Engineer: The target is divinyl protochlorophyllide a 8-vinyl-reductase from Pseudomonadota, possibly one domain of it: MSITSTDAGAVIGPNAITRMAEALGTLTGDARRRDIFASADLASYLASPPTRMIPETDVARLHRAVIEAMGETEAAIVSREAGRLTGDYLLANRIPAMAQRVLKLLPRALAARILVAAIARHAWTFAGAGDFTYDFSPRLSLRLKGSPICRELRTQEPACAYFAATFERVFGAILGPTLRVTETECEAAGASACVFDVRW

The starting nanobody is: QVQLVESGGGLVQPGGSLRLSCAASGSISSFNVMGWYRQAPGEQRESVASMFRNGVTFYADSVKGRFTISRDNAKNTVALQMNSLKPEDTAVYYCHALRKSRGGFEDYWGQGTQVTVSS

Structure prediction before any mutation:
């Protein structure tokens, strides 16, 4: 029996909290990070960093608190760094080193298809109750509907820099350093989904 | 098209001071963040100090109280005043600038300037 995406129990991986905490500390300092986490009622995560899946609503609250504290532009800068750190973690700890070596030997177009298919198979770890899809025509785009970060935000600019930077770090490590990911549409800014354009 | 050029590095004794400067070819007011990173041999590059456009600054704990970041919009430079230098501050120091675009980011890096603290 499937439980719908509106269930209060939807969870995602702990990097969404722990890498945001790390990025805030690096970019804004310990005091500012502490105040932001407290304002989101998430201070316990600083005292005891999560090692297991966490409620996606905690992630949404954290991103809202960062935007409220520093504005959309600076929040995006923090979220980008958190995404980069998340990508580092995934490359070191979740994607087998042999798989990475094999993918780097393949033509980039084939490696991209294999990598994105693997990411989609594990989408529940970062999409929570949302849906992740992709399309290669005319070039690779990634689509996240019901984003744990953006679903209840209202912003002027795309707000999912965390995901864009995570994809950029992981795809870039395997497909080459010129790879870039841009969020071209975002639910927080009024689109029907968050869309990420991938270029290499 | 933005170029960042560092200057002011060199050899200094422990307890001494250096002032690094970063000149930008474009207007520094267009960047959302400017700052300094450093990398010692065999280590990862780390953030030392940064300044957001609104003037908010950050310093790594290891340099807090000893280093001061500043900018001069008229001269189009950002500077790092480094006082009470220690051997562990020895590294290549890089100027960094970040511009946010819609849905993306542009990073700019200088080529680096060596700072060596040794007796």
């Amino acid at each position: 029996m499937s439980i719908t995406s509106t269930d209060a129990g939807a969870v995602i991986g702990p990097n969404a909290i722990t890498r945001m905490a790390e990025a805030l500390g690096t970019l804004t300092g310990d005091a500012r990070r502490r105040d932001i986490f407290a304002s989101a009622d998430l201070a316990s995560y600083l005292a005891s960093p999560p090692t297991r899946m966490i409620p996606e609503t905690d992630v949404a609250r954290l991103h809202r608190a960062v935007i409220e504290a520093m504005g959309e532009t600076e929040a995006a800068i923090v979220s980008r760094e958190a995404g980069r750190l998340t990508g580092d973690y995934l490359l070191a700890n979740r994607i087998p080193a042999m798989a990475q070596r094999v993918l780097k030997l393949l033509p980039r177009a084939l490696a991209a298809r294999i990598l994105v298919a693997a990411i989609a198979r594990h989408a529940w770890t970062f999409a929570g109750a949302g849906d992740f899809t992709y399309d290669f025509s005319p070039r690779l785009s990634l689509r996240l509907k019901g984003s744990p970060i953006c679903r209840e935000l209202r912003t002027q600019e795309p707000a999912c820099a965390y995901f864009a930077a995570t994809f950029e770090r992981v795809f870039g490590a395997i497909l080459g350093p010129t790879l870039r990911v841009t969020e071209t549409e975002c639910e927080a800014a009024g689109a029907s989904a968050c869309v990420f354009d991938v270029r290499w | 098209q933005v170029q960042l050029v560092e200057s002011g590095g060199g050899l200094v004794q422990p307890g001494g001071s250096l002032r690094l400067s970063c000149a930008a070819s474009g207007s520094i007011s267009s960047f959302n963040v400017m700052g300094w990173y450093r990398q010692a041999p065999g280590e990862q590059r780390e953030s030392v100090a940064s300044m957001f456009r609104n003037g908010v600054t950050f310093y790594a704990d290891s340099v807090k109280g000893r280093f001061t970041i500043s900018r001069d919009n008229a001269k189009n430079t950002v500077a790092l005043q480094m006082n009470s230098l220690k051997p562990e501050d020895t590294a290549v120091y890089y100027c960094h600038a970040l511009r946010k675009s819609r849905g993306g980011f542009e990073d700019y890096w200088g080529q680096g300037t060596q700072v060596t603290v040794s007796s």

Analyst: All structures and binding effects here come from a prediction model, not from laboratory measurements.

Engineer: Numbering the nanobody sequentially, what do V to I at position 56 and F to Y at position 58, both in CDR2, do?

Analyst: Together they are predicted to strengthen binding. V56 only grazes the target's R32, whereas the longer I56 packs against R32 and M70. Y58 keeps the old ring's contacts with target residues T26 through G29, and the binder's N54 now rests against the target's E74. Fuller packing may explain the gain, though neither mutation is isolated. This becomes the working design.

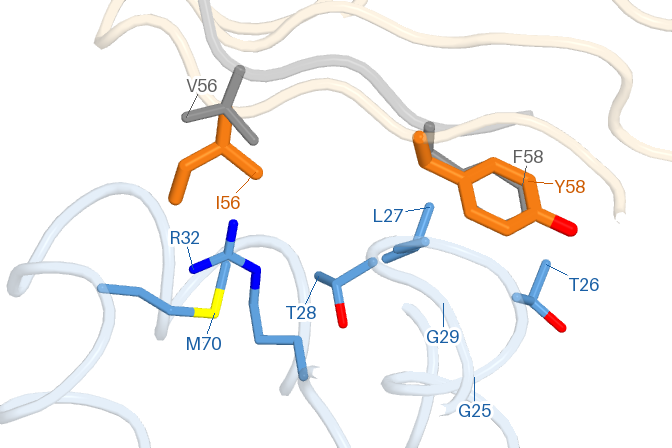
V to I at position 56 and F to Y at position 58 near target T26 through G29, R32 and M70, with old side chains gray, new ones orange and target residues blue. Each close-up shows one of several predicted models, with close polar atoms joined by dashes; the text goes by what most predictions agree on, which may be fewer bonds.

Engineer: What about Y to F at position 58 with K to Y at position 100, in CDR3?

Analyst: That pair is predicted to destabilize the complex severely, leaving no reliable pose. K100 lies against the target's T73 and A76 and forms a salt bridge with E157. Since F58 is present in the starting design, the bulky, uncharged Y100 is the likelier cause.

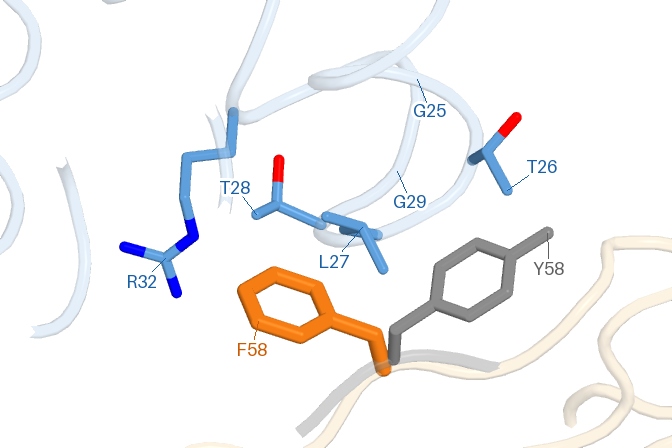
Y to F at position 58, overlaid on the earlier pose near target G25 through G29 and R32.

Engineer: And K to Q at position 100 alone?

Analyst: Binding is predicted to weaken sharply, and the nanobody cannot be placed with confidence. Glutamine lacks the charge to pair with the target's E157 and may put a polar amide where lysine's hydrocarbon stem meets T73 and A76. K100 stays.

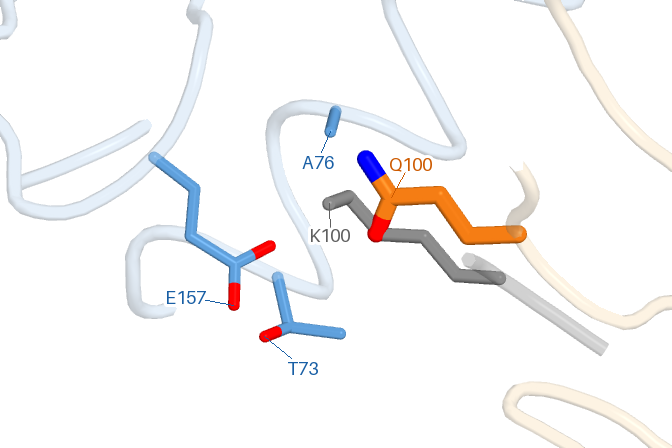
K to Q at position 100, overlaid on the earlier pose near target T73, A76 and E157.

Engineer: How does a candidate fare with N to V at position 54, in CDR2, and D to P at position 107, in CDR3?

Analyst: It is predicted to destabilize the complex greatly, with no dependable pose. N54 hydrogen bonds to the target's E74 and the backbone of M70, while D107 forms a salt bridge with the target's R80. Neither new side chain can make those bonds, and proline also constrains the backbone, so either could be responsible.

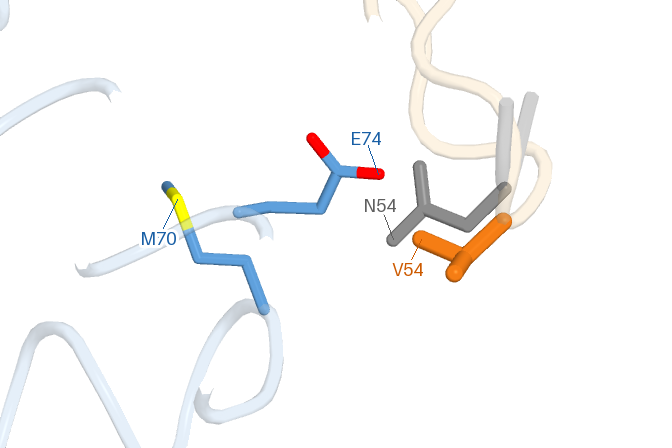
N to V at position 54 near target M70 and E74.

Engineer: Suppose the mutation is N to S at position 54.

Analyst: Serine is predicted to strengthen binding. It gives up asparagine's bond to the target's M70, but hydrogen bonds to E74 through both its side chain and its backbone. A shorter polar residue probably lets the loop settle around that carboxylate. S54 joins the working design.

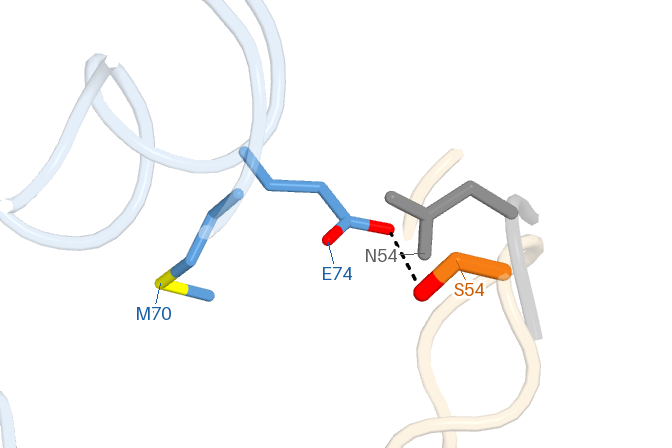
N to S at position 54 near target M70 and E74.

Engineer: What happens with I to L at position 56 and Y to E at position 58?

Analyst: They are predicted to weaken binding drastically, and no convincing pose emerges. In the working design, I56 packs against the target's T28 and R32, and Y58 covers T26 and L27. A carboxylate is probably a poor partner for that leucine, although the changed branching at position 56 may contribute.

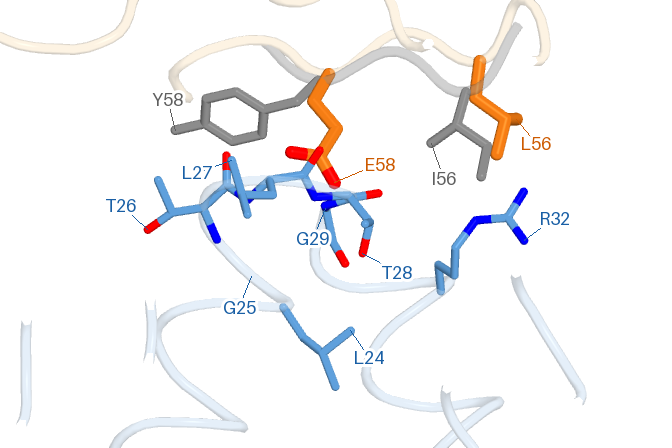
I to L at position 56 and Y to E at position 58, overlaid on the earlier pose near target L24 through G29 and R32.

Engineer: What does D to K at position 107 do?

Analyst: This reversal is predicted to destabilize the complex severely, leaving the pose uncertain. It replaces the salt bridge partner of the target's R80 with another positive charge. Because it is the only mutation, it suggests that the acid matters, and D107 is retained.

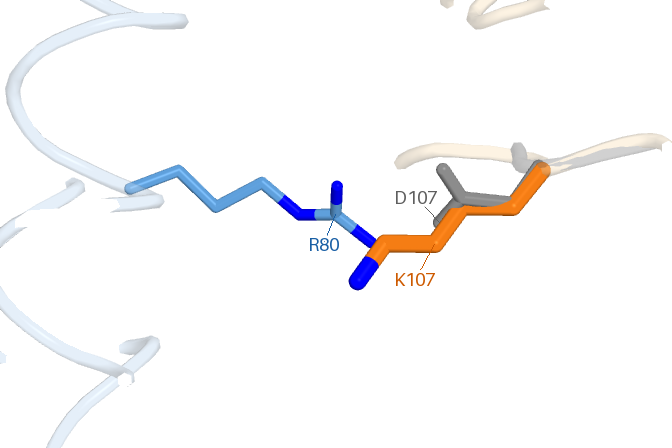
D to K at position 107, overlaid on the earlier pose near target R80.

Engineer: In CDR1, how about N to D at position 32 and V to L at position 33?

Analyst: The pair is predicted to stabilize the complex. N32 touches the target's T73 and I77, while D32 touches only T73. L33 sits against I77, as valine does. Elsewhere, the binder's I56 regains the target's M70 and Y58 reaches G25, so the benefit may come from a small shift in seating. Both mutations enter the working design.

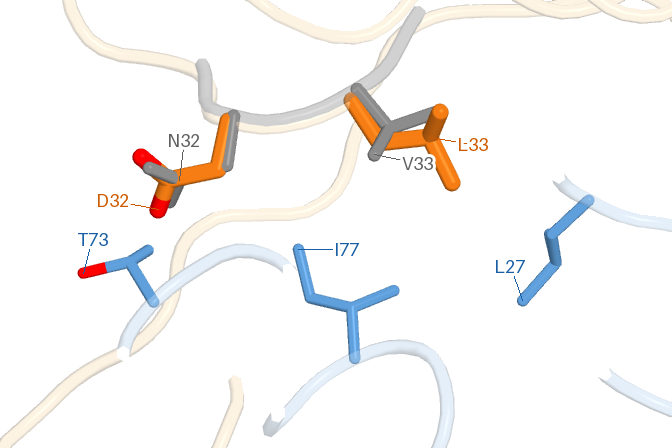
N to D at position 32 and V to L at position 33 near target L27, T73 and I77.

Engineer: Consider F to H at position 52, in CDR2, with Y to Q at position 58.

Analyst: Binding is predicted to weaken greatly, with no trustworthy pose. F52 nestles among the target's L27, M70, E74 and I77, and Y58 lies along G25 through L27. Making both residues smaller and more polar probably undermines this largely hydrophobic packing, though their effects cannot be separated.

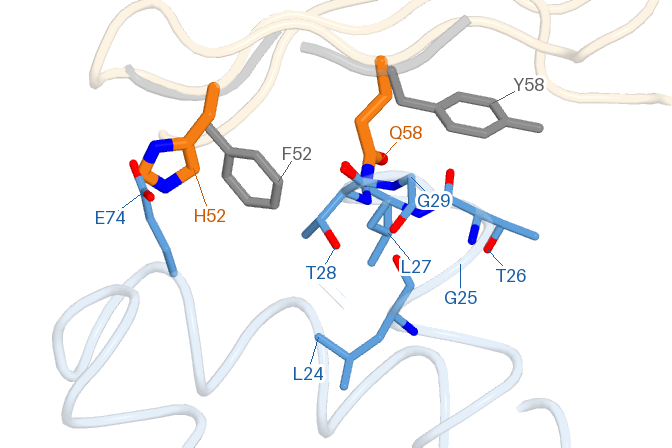
F to H at position 52 and Y to Q at position 58, overlaid on the earlier pose near target L24 through G29 and E74.

Engineer: What about D to N at position 32 with K to V at position 100?

Analyst: Predicted binding is essentially unchanged. N32 keeps the contact with the target's T73, and V100 packs on T73 and I77. Lysine's salt bridge disappears, but the binder's R102 pairs with the target's E157 instead, and its L98 reaches R80. These may compensate, so a charge at position 100 is not essential here. The working design keeps D32 and K100.

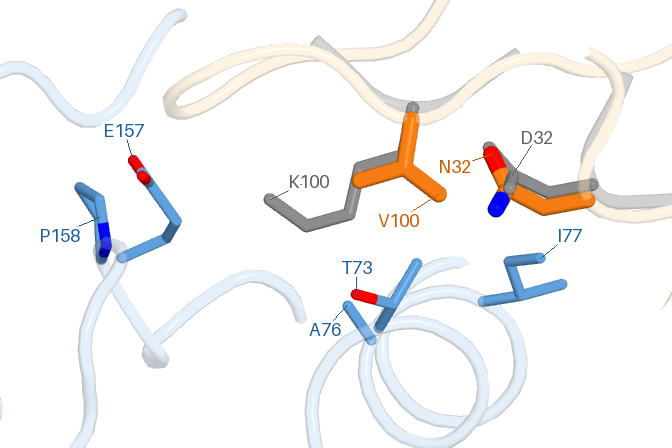
D to N at position 32 and K to V at position 100 near target T73, A76, I77, E157 and P158.

Engineer: And L to P at position 98, in CDR3?

Analyst: Proline is predicted to weaken binding. L98 packs against the target's I77, whereas P98 merely brushes R80, and the binder's F105 loses contact with the target's A161. Proline probably both removes hydrophobic reach and distorts the loop, so L98 remains.

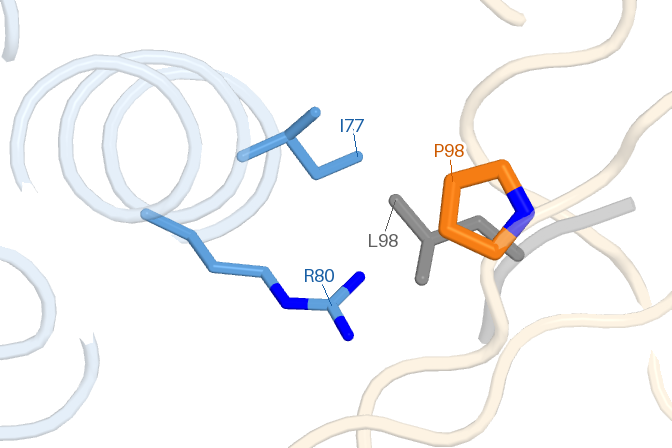
L to P at position 98 near target I77 and R80.

Engineer: How does K to R at position 100 compare?

Analyst: It is predicted to leave binding about the same. Arginine preserves the packing on the target's T73 and A76, and trades the E157 salt bridge for a hydrogen bond to the backbone of P158. That looks like an even exchange, and the working design keeps lysine.

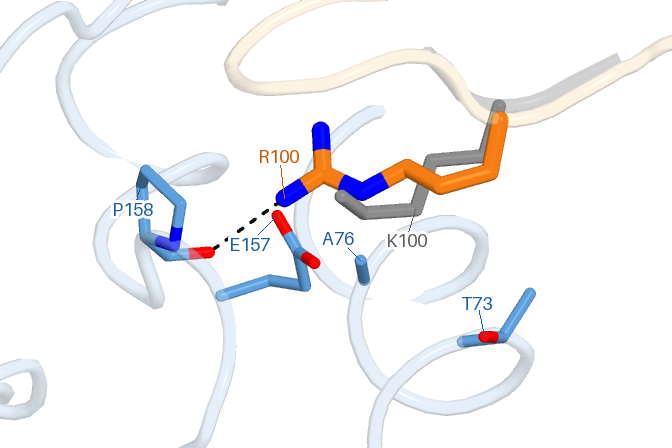
K to R at position 100 near target T73, A76, E157 and P158.

Engineer: What comes of Y to F at position 58 with G to K at position 104, in CDR3?

Analyst: The complex is predicted to be about as stable as before. F58 covers the same target residues, G25 through L27, suggesting that tyrosine's hydroxyl is dispensable. K104 packs on the target's T182, which glycine hardly reaches. The binder's G103 loses its backbone hydrogen bond with the target's E183, while R102 gains one to E157. Neither mutation is kept.

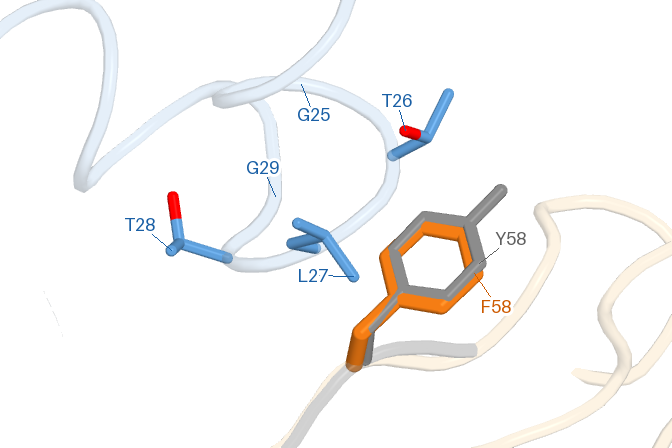
Y to F at position 58 near target G25 through G29.

Engineer: Also in CDR3, what about S to Y at position 101 and R to H at position 102?

Analyst: No real change in binding is predicted. Position 101 stays peripheral, with serine skimming the target's E157 and tyrosine skimming T182. H102 keeps arginine's contact with P158 and adds packing and a hydrogen bond to E157, perhaps offsetting the loss of the binder's K100 salt bridge. The working design stands.

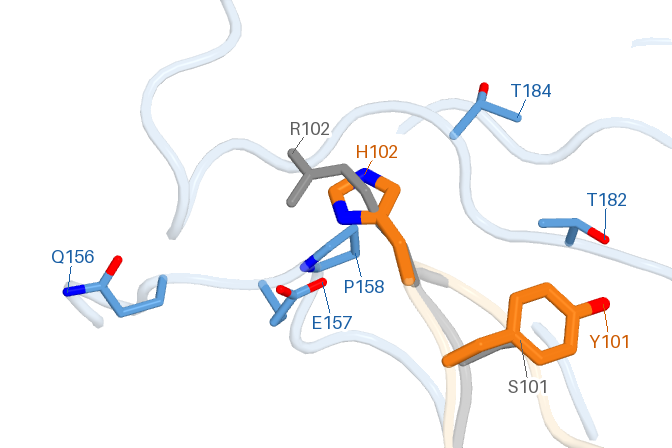
S to Y at position 101 and R to H at position 102 near target Q156, E157, P158, T182 and T184.

Engineer: And S to Y at position 54 with G to L at position 104?

Analyst: These are predicted to destabilize the complex substantially. Y54 loses serine's hydrogen bonds and scarcely meets the target's E74. L104, like glycine, only grazes T182, and the binder's G103 loses its bond to E183. That bond also disappears in the K104 candidate without a net penalty, so the bulky Y54 is the likelier cause.

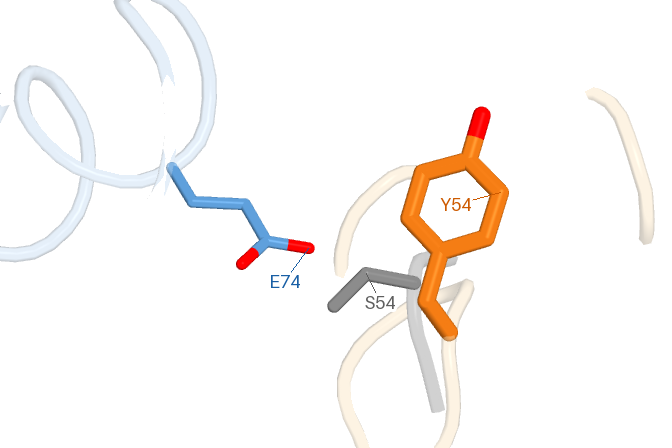
S to Y at position 54 near target E74.

Engineer: What does R to S at position 53, in CDR2, do?

Analyst: Predicted binding holds steady. Both side chains make only glancing contact with the target's E74, so arginine's charge apparently contributes little despite the nearby acid. The mutation is not carried forward.

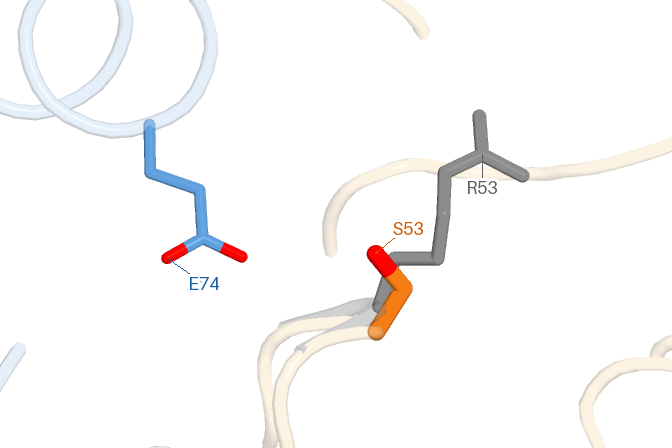
R to S at position 53 near target E74.

Engineer: How about F to W at position 52 with Y to A at position 58?

Analyst: The pair is predicted to leave stability roughly unchanged. W52 keeps phenylalanine's contacts, adds the target's T28 and V78, and hydrogen bonds to the backbone of L27, as the binder's S50 now does too. A58 touches L27 and T28. However, the binder's L33 leaves the target's I77, D32 moves from T73 to I77, S54 loses its backbone bond to E74, and the framework's D61 approaches the like-charged target D30. The larger ring may make up for the smaller residue at position 58, but neither is adopted.

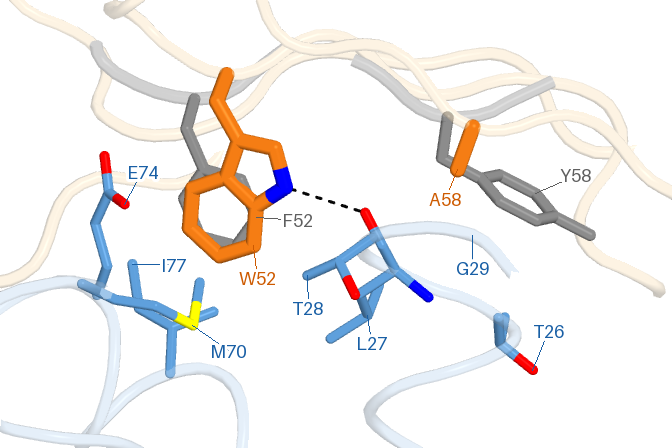
F to W at position 52 and Y to A at position 58 near target T26 through G29, M70, E74 and I77.

Engineer: Which design is best overall?

Analyst: The working design with D32, L33, S54, I56 and Y58. It is predicted to bind far more strongly than the start, with a confidently modelled interface: QVQLVESGGGLVQPGGSLRLSCAASGSISSFDLMGWYRQAPGEQRESVASMFRSGITYYADSVKGRFTISRDNAKNTVALQMNSLKPEDTAVYYCHALRKSRGGFEDYWGQGTQVTVSS

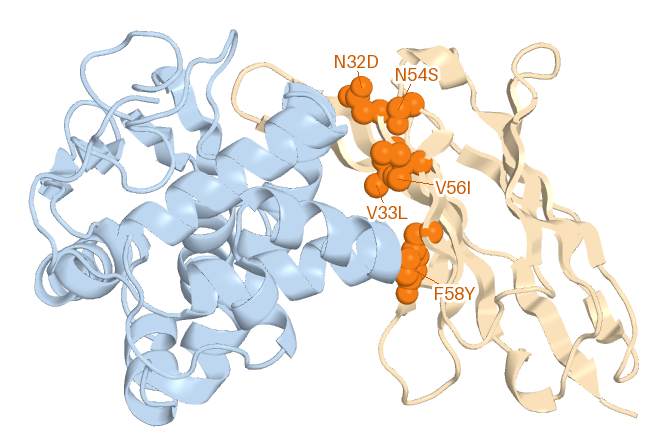
The whole final complex, with the target pale blue, the binder pale orange and side chains that differ from the start as orange spheres.

Engineer: What does this target want from a binder?

Analyst: The predictions favor hydrophobic packing on its helices, supported by well-placed polar bonds. The binder's L33, L98 and F105 gather around the target's I77, an aromatic at position 52 reaches L27 and M70, and I56 covers T28, R32 and M70. Position 58 suits either tyrosine or phenylalanine, with alanine tolerated alongside W52. A small hydrogen-bonding residue at position 54 suits the target's E74, and an acid at position 107 suits R80.

Position 100 accepts lysine, arginine or, alongside N32, valine against the target's T73, while binder positions 53, 101 and 102 show some latitude. The predictions argue against Q100, P98 and K107. Less certainly, because they appear only in pairs, they also disfavor Y100, P107, valine or tyrosine at position 54, and H52, E58 or Q58 against the hydrophobic patch.